# Substitutions in a nanobody against a Thermococcaceae PH domain-containing protein

The target was a PH domain-containing protein from Thermococcaceae.

Target sequence: MASDVRAIELMLKTDEEARRSVSEWIVQLARKIHEKPEDIVWFFEMKRLMREVERLATTVTDEELEKWERELEEEHVGIDYNLEELMKIGERSFKKFKRIEVKLRELGVV

Starting nanobody, numbered sequentially along the chain: DVQLQASGGGSVQAGGSLRLSCVASQNILGIISLGWYRQVPGSQRERVALILFGVPTYAGSVEGRFTISRDNAKNSIYLQMNNLKPEDSAVYYCRAGRARGYWGQGTQVTVSS

Backbone model:
Amino acid sequence: MASDVRAIELMLKTDEEARRSVSEWIVQLARKIHEKPEDIVWFFEMKRLMREVERLATTVTDEELEKWERELEEEHVGIDYNLEELMKIGERSFKKFKRIEVKLRELGVV
Amino acid sequence: DVQLQASGGGSVQAGGSLRLSCVASQNILGIISLGWYRQVPGSQRERVALILFGVPTYAGSVEGRFTISRDNAKNSIYLQMNNLKPEDSAVYYCRAGRARGYWGQGTQVTVSS
Repeated sequence: MASDVRAIELMLKTDEEARRSVSEWIVQLARKIHEKPEDIVWFFEMKRLMREVERLATTVTDEELEKWERELEEEHVGIDYNLEELMKIGERSFKKFKRIEVKLRELGVV
Repeated sequence: DVQLQASGGGSVQAGGSLRLSCVASQNILGIISLGWYRQVPGSQRERVALILFGVPTYAGSVEGRFTISRDNAKNSIYLQMNNLKPEDSAVYYCRAGRARGYWGQGTQVTVSS
């Protein structure tokens, strides 16, 4: 099911009838686990993104990681971000993701 | 500069558990890369676990057995190690990445058969 996020995305872009069927499946799934349909879509998008981060994190060398860290820090030096607020948003997103993941795993969907 | 102090190492029999702690001298809330590494004498340091952009990742050899976490209020990073094996014996280091990597002092983990 998690590997189907890209396939679902492509189907939605290239086939109107398939898009309608996928939307109905998501709505039914959302009802079963008491979540919003848009949160189910978001969950699969985030799962795909997290898999990409995991792949990168497992293959990146320490030198490459330090280079990324340096470039990211330089990018943020001229930008007035509230880093505490950004981290709180990330923590809430992770909790929401894990909540949905548990429910979908109980259904055998993931 | 971020100073890191690792602790929680020790000796344990195979199958046992340990929890490593790493306390930072500064607020870690804005640090996006936090990890644990280990090193056996004569070998290169090995990445064991990494929280990158909030996503925890693990080396294949420890996945399912180790859990990395953070506690921003305590400026601390943890490594929960379950079902330990003799091959997990090493000096463990915590790392915090900002413009560069900052390393803690090592804490020894010894797992006996």

Every structure and binding outcome here is a computed prediction, with no experimental measurement behind it.

## p.Gly30Ser

Binding was modelled for p.Gly30Ser, which neither helped nor hurt. In the nanobody's CDR1 loop, glycine had only grazed target Leu83, whereas serine rested against Leu83 and Glu84. Binder Val55 meanwhile lost target Met50, perhaps offsetting the gain. The starting nanobody remained the current lead.

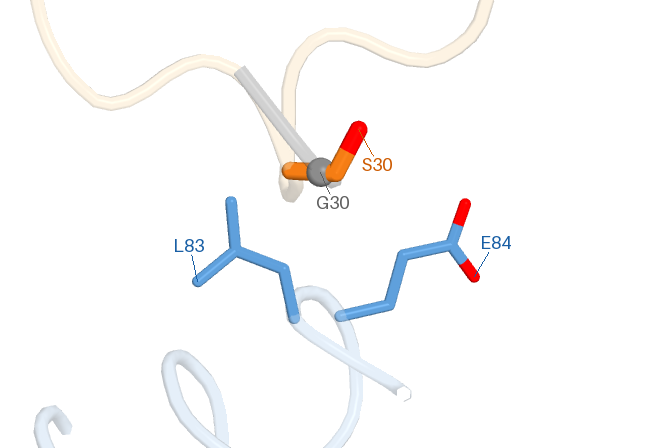
Close-up of p.Gly30Ser, with the old side chain gray, the new one orange, and target Leu83 and Glu84 blue. In every panel, a dashed line is a polar contact in that particular model; some don't hold up in repeat predictions, and the text doesn't count them.

## p.Leu29Val/p.Thr57Tyr/p.Tyr58Phe

For p.Leu29Val/p.Thr57Tyr/p.Tyr58Phe, the predicted outcome was essentially unchanged affinity. The shorter Val29 in CDR1 kept target Glu84 but lost Met87. In CDR2, Tyr57 traded target Ala57 for Val53, and Phe58 just reached Glu54. Contacts elsewhere were both made and broken, and the mutant was set aside.

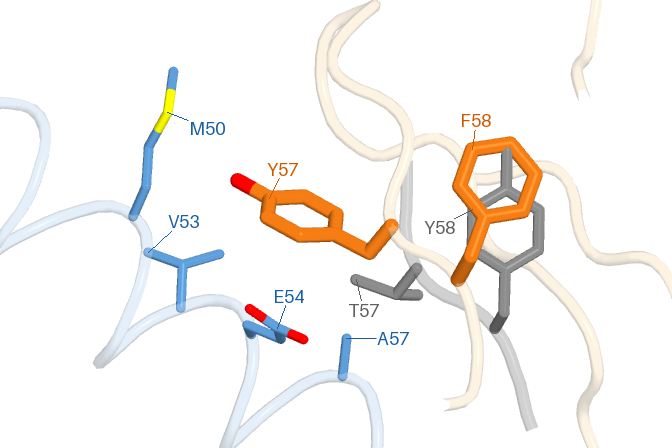
Substitutions p.Thr57Tyr/p.Tyr58Phe with target Met50, Val53, Glu54 and Ala57.

## p.Leu29Trp

Relative to the current lead, p.Leu29Trp did essentially nothing to predicted binding. The bulky indole retained target Met87 but gave up Glu84. Binder Leu52 and Phe53 picked up target Ala57 and Val53, respectively, without evident benefit.

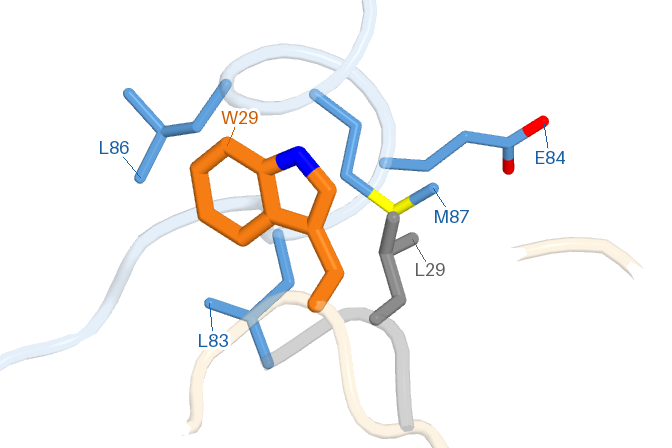
Substitution p.Leu29Trp with target Leu83, Glu84, Leu86 and Met87.

## p.Ile32Leu

Consider p.Ile32Leu, which left computed binding about the same. Moving the branch point of this CDR1 side chain preserved its contact with target Leu72 and added Glu69. The similar size and hydrophobicity of these isomers may explain the tie.

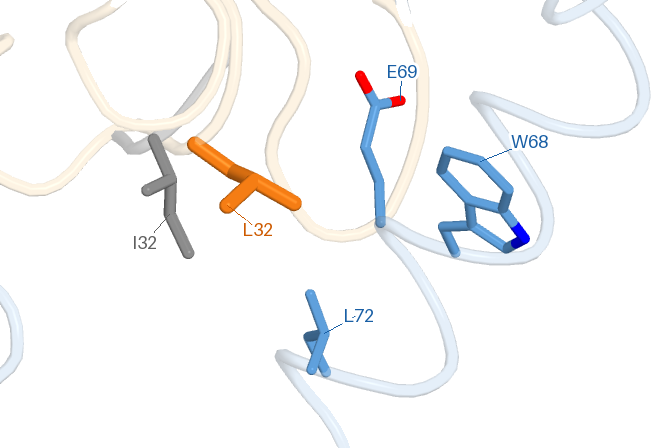
Substitution p.Ile32Leu with target Trp68, Glu69 and Leu72.

## p.Leu29Met

With p.Leu29Met, the complex was predicted to hold much as before. Flexible methionine, like tryptophan, lay against target Met87 and let go of Glu84. Position 29 seemed to accept various hydrophobic shapes without rewarding any.

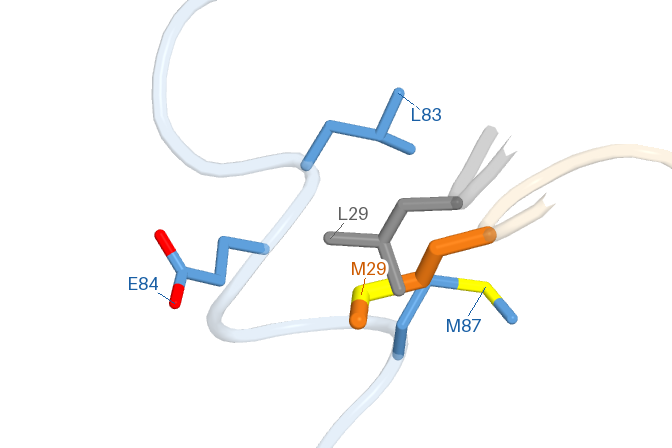
Substitution p.Leu29Met with target Leu83, Glu84 and Met87.

## p.Leu50Phe

The modelled complex suggested that p.Leu50Phe made little difference to binding. The aromatic ring in CDR2 kept leucine's contact with target Leu65 and extended to Ala57. However, binder Asn72 lost its hydrogen bond to target Glu91, possibly cancelling any advantage.

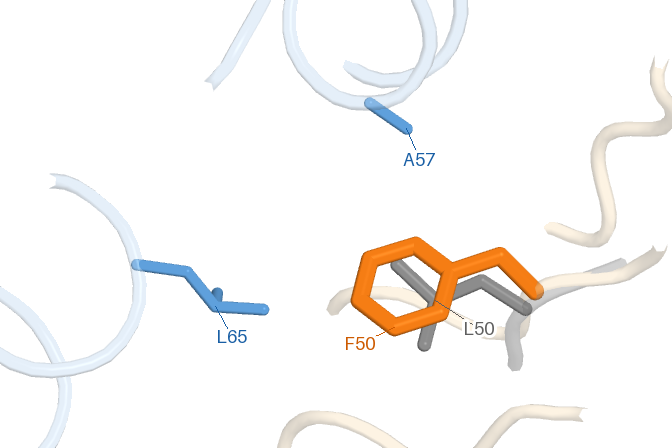
Substitution p.Leu50Phe with target Ala57 and Leu65.

## p.Ile32Leu/p.Arg95Tyr/p.Ala99Arg

Binding was computed for p.Ile32Leu/p.Arg95Tyr/p.Ala99Arg, which brought neither gain nor loss. In CDR3, Arg95 had formed salt bridges with target Glu66 and Glu69; tyrosine instead hydrogen-bonded to Glu69 and leaned on Leu65. Binder Arg99 added a salt bridge to target Glu73, while Leu32 gained target Glu69 and Leu83. These contacts may have compensated for the lost charge pairing. The starting nanobody was still the current lead.

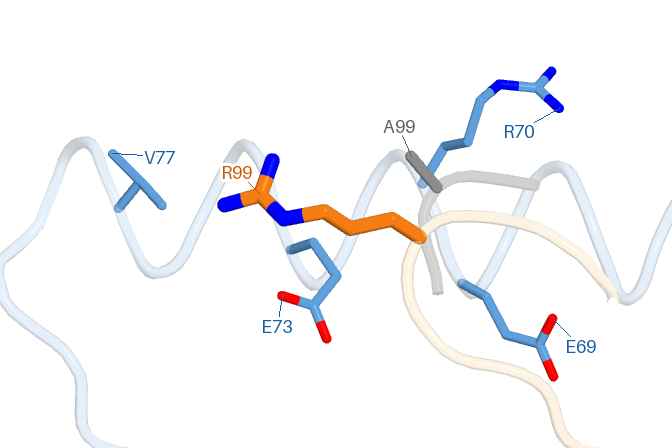
Substitution p.Ala99Arg with target Glu69, Arg70, Glu73 and Val77.

## p.Phe53Trp

For p.Phe53Trp, the predicted outcome was a gain of affinity. This CDR2 residue switched from target Leu72 to Trp68 as the nanobody shifted its pose. Binder Ser33 gained target Leu65 and binder Leu52 gained target Ala57, although other contacts disappeared, including the hydrogen bond from binder Asn72. The broader ring may have suited its aromatic partner, but its effect could not be separated from the rearrangement. This mutant became the current lead.

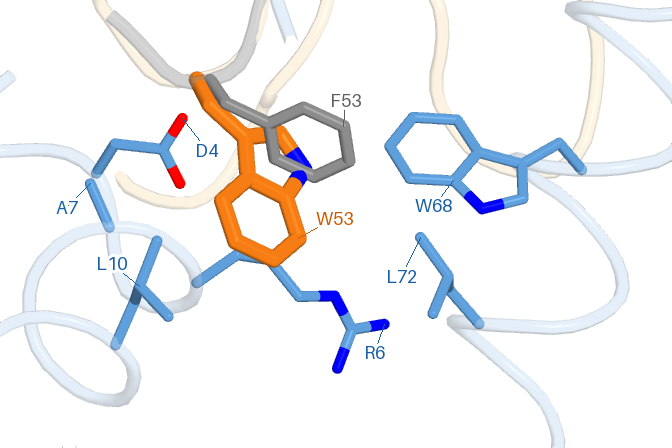
Substitution p.Phe53Trp, with the old binder laid onto the new pose, near target residues including Arg6, Trp68 and Leu72.

## p.Leu29Ser

Relative to the current lead, p.Leu29Ser reduced predicted binding. Leucine had been resting against target Ser3 and Met87, and the mutant could not be placed reliably. Small, polar serine may have removed packing that this particular pose needed, and it was not kept.

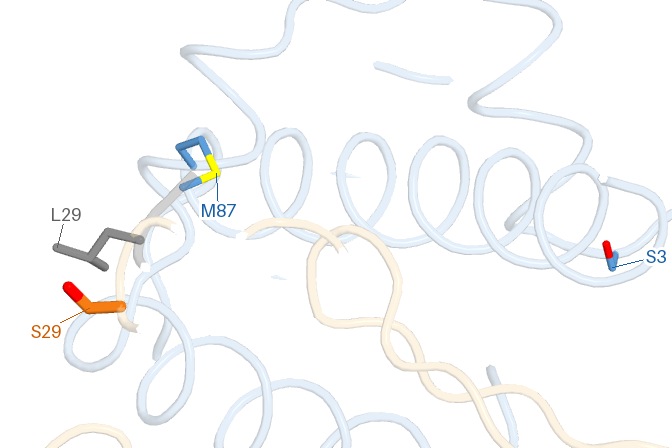
Substitution p.Leu29Ser with target Ser3 and Met87.

## p.Ser33Asp/p.Gly97Asp/p.Arg100Asn

Consider p.Ser33Asp/p.Gly97Asp/p.Arg100Asn, which severely hurt predicted binding. Ser33 in CDR1 had hydrogen-bonded to target Glu69, while Gly97 and Arg100 in CDR3 skirted the same acidic patch. No dependable pose emerged. Adding carboxylates and removing a positive charge plausibly caused repulsion, although no single substitution could be blamed.

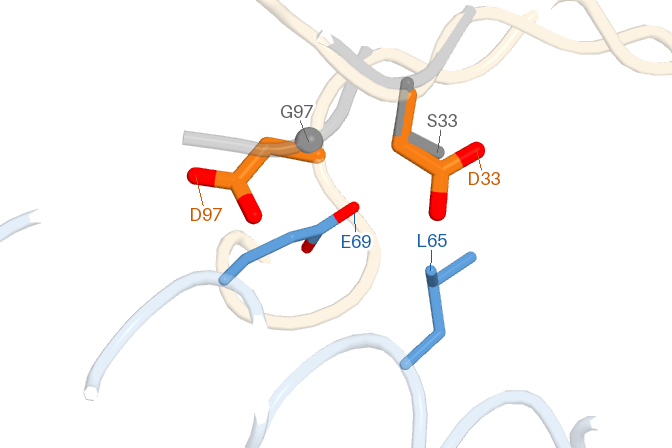
Substitutions p.Ser33Asp/p.Gly97Asp, with the mutant laid onto the earlier design's pose, beside target Leu65 and Glu69.

## p.Ile32Lys

Owing to p.Ile32Lys, the complex was predicted to weaken. Isoleucine had nestled against target Arg6 and Leu72, where a positive charge would probably be unwelcome. The mutant's placement was too uncertain to show what lysine touched.

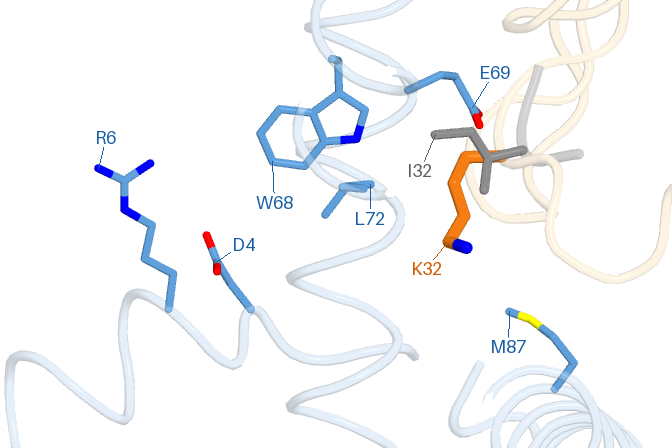
Substitution p.Ile32Lys with target residues including Arg6, Trp68, Glu69 and Leu72.

## p.Arg95Ile

Modelling suggested that p.Arg95Ile loosened binding. Arginine had lain along target Leu65 and paired with Glu66 and Glu69. The mutant gave no trustworthy pose, but isoleucine can form neither those salt bridges nor the hydrogen bond that tyrosine had offered, a likely reason for the loss.

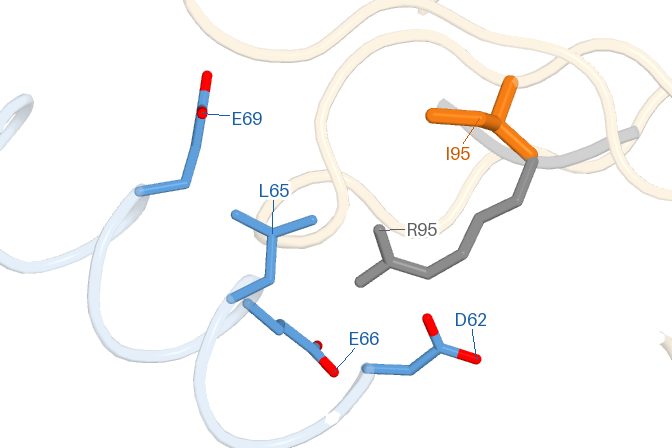
Substitution p.Arg95Ile with target Asp62, Leu65, Glu66 and Glu69.

## p.Leu29Ser/p.Ile32Leu/p.Gly54Val

Binding was modelled for p.Leu29Ser/p.Ile32Leu/p.Gly54Val, which helped greatly. The pose shifted, taking these positions away from the target's N-terminal residues. In CDR2, Gly54 had only brushed target Met1 and Asp4, whereas valine settled against Gly90, Glu91 and Phe94. Binder position 32 moved from target Arg6 and Leu72 to Trp68 and Met87, and position 29 from Ser3 and Met87 to Glu84. Binder Asn27 gained a hydrogen bond to target Glu84, and binder Trp53 reached target Met46.

Better hydrophobic packing was a plausible cause, but the credit belonged to the combination. Alone, p.Leu29Ser had hurt predicted binding, p.Ile32Leu had been neutral in the starting nanobody, and p.Gly54Val was untested. All three joined p.Phe53Trp in the current lead.

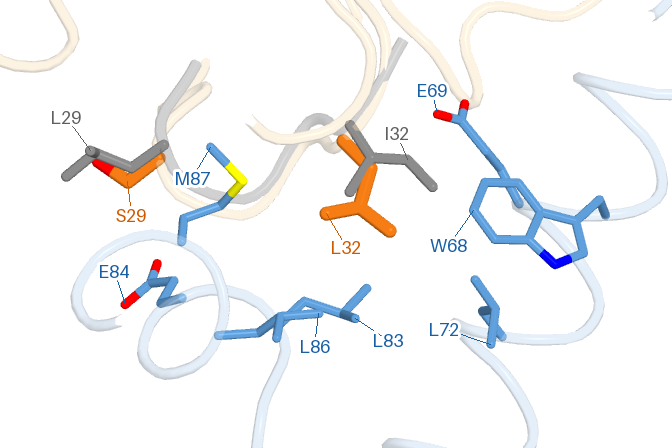
Substitutions p.Leu29Ser/p.Ile32Leu with target residues including Trp68, Leu72, Glu84 and Met87.

## p.Ile31Val

For p.Ile31Val, the predicted outcome was no appreciable change in affinity. Both side chains merely skimmed target Met87, so shortening this CDR1 residue probably removed little useful surface.

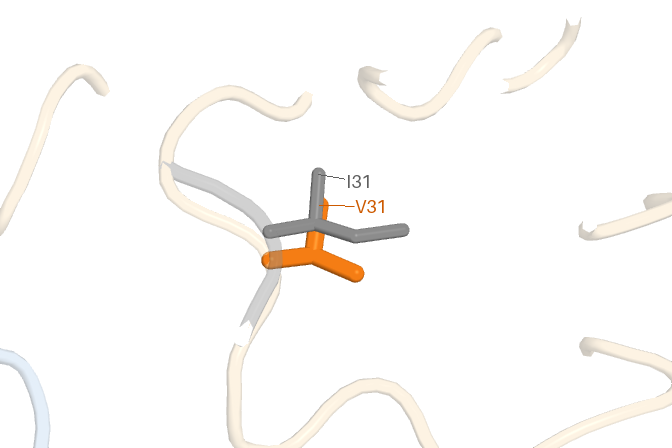
Substitution p.Ile31Val, with no target residue near enough to draw.

## p.Ile31Leu

Against the current lead, p.Ile31Leu did next to nothing for computed binding. Leucine made the same glancing contact with target Met87, and binder Ser29 slipped off target Glu84 at no apparent cost. Ile31 was retained.

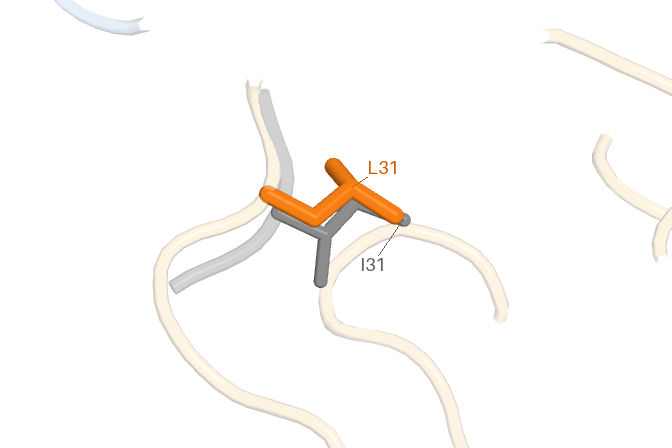
Substitution p.Ile31Leu, with no target residue within drawing range.

## p.Ala99Gly

Consider p.Ala99Gly, which improved predicted binding. This CDR3 alanine had lightly touched target Glu66, and glycine made similarly faint contact with Glu69, Arg70 and Glu73. The contacts did not explain the gain, though glycine's backbone freedom may have let the loop sit more comfortably. The substitution was carried forward.

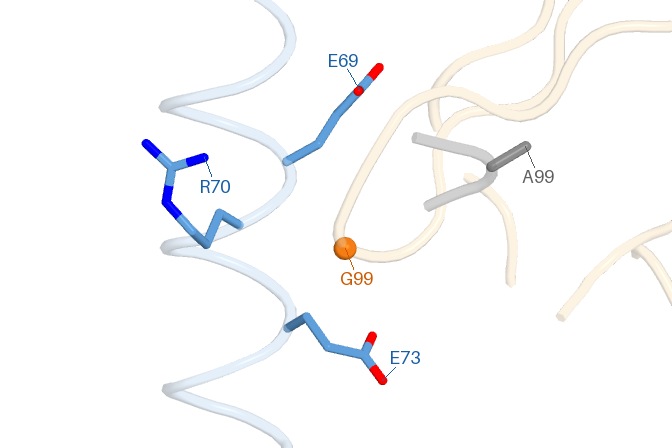
Substitution p.Ala99Gly, with the old binder laid onto the new pose, beside target Glu69, Arg70 and Glu73.

## The resulting nanobody and the target's preferences

The best design overall was p.Leu29Ser/p.Ile32Leu/p.Phe53Trp/p.Gly54Val/p.Ala99Gly, predicted to bind far better than the starting nanobody.

Final sequence: DVQLQASGGGSVQAGGSLRLSCVASQNISGILSLGWYRQVPGSQRERVALILWVVPTYAGSVEGRFTISRDNAKNSIYLQMNNLKPEDSAVYYCRAGRGRGYWGQGTQVTVSS

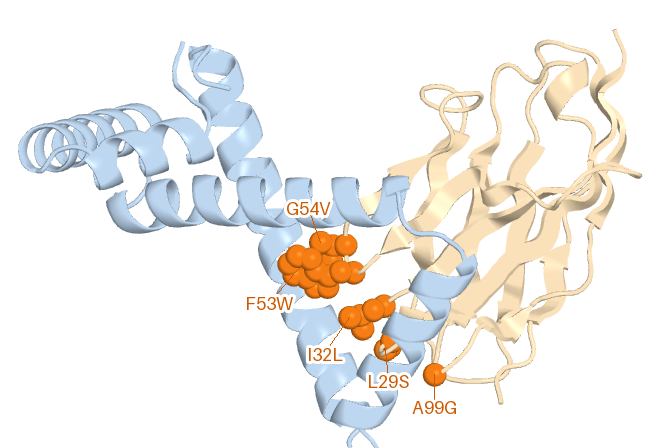
The whole final complex, with the target pale blue, the binder pale orange, and side chains that differ from the start as orange spheres.

The predictions favored hydrophobic side chains laid across the target's helices, chiefly from CDR2. A large aromatic at binder position 53 met target Met46, Leu49 and Gly90, and a compact valine at 54 met Gly90, Glu91 and Phe94. Binder Leu50, Leu52, Val55 and Thr57 extended this surface, while Leu32 in CDR1 covered target Trp68, Leu83 and Met87.

The target's acidic residues were best matched by hydrogen-bond donors and positive charges. Binder Arg95 paired with target Glu66 and Glu69, and binder Ser33 hydrogen-bonded to the latter. In the framework, which was never varied, Tyr37 and Arg47 engaged target Asp62, and Asn72 engaged target Glu91. Glycine was favored over alanine at binder position 99, and serine at 29 only alongside Leu32 and Val54.

The predictions argued against lysine at binder position 32, a purely aliphatic residue such as isoleucine at 95, and making the surface opposite target Glu66 and Glu69 more negative.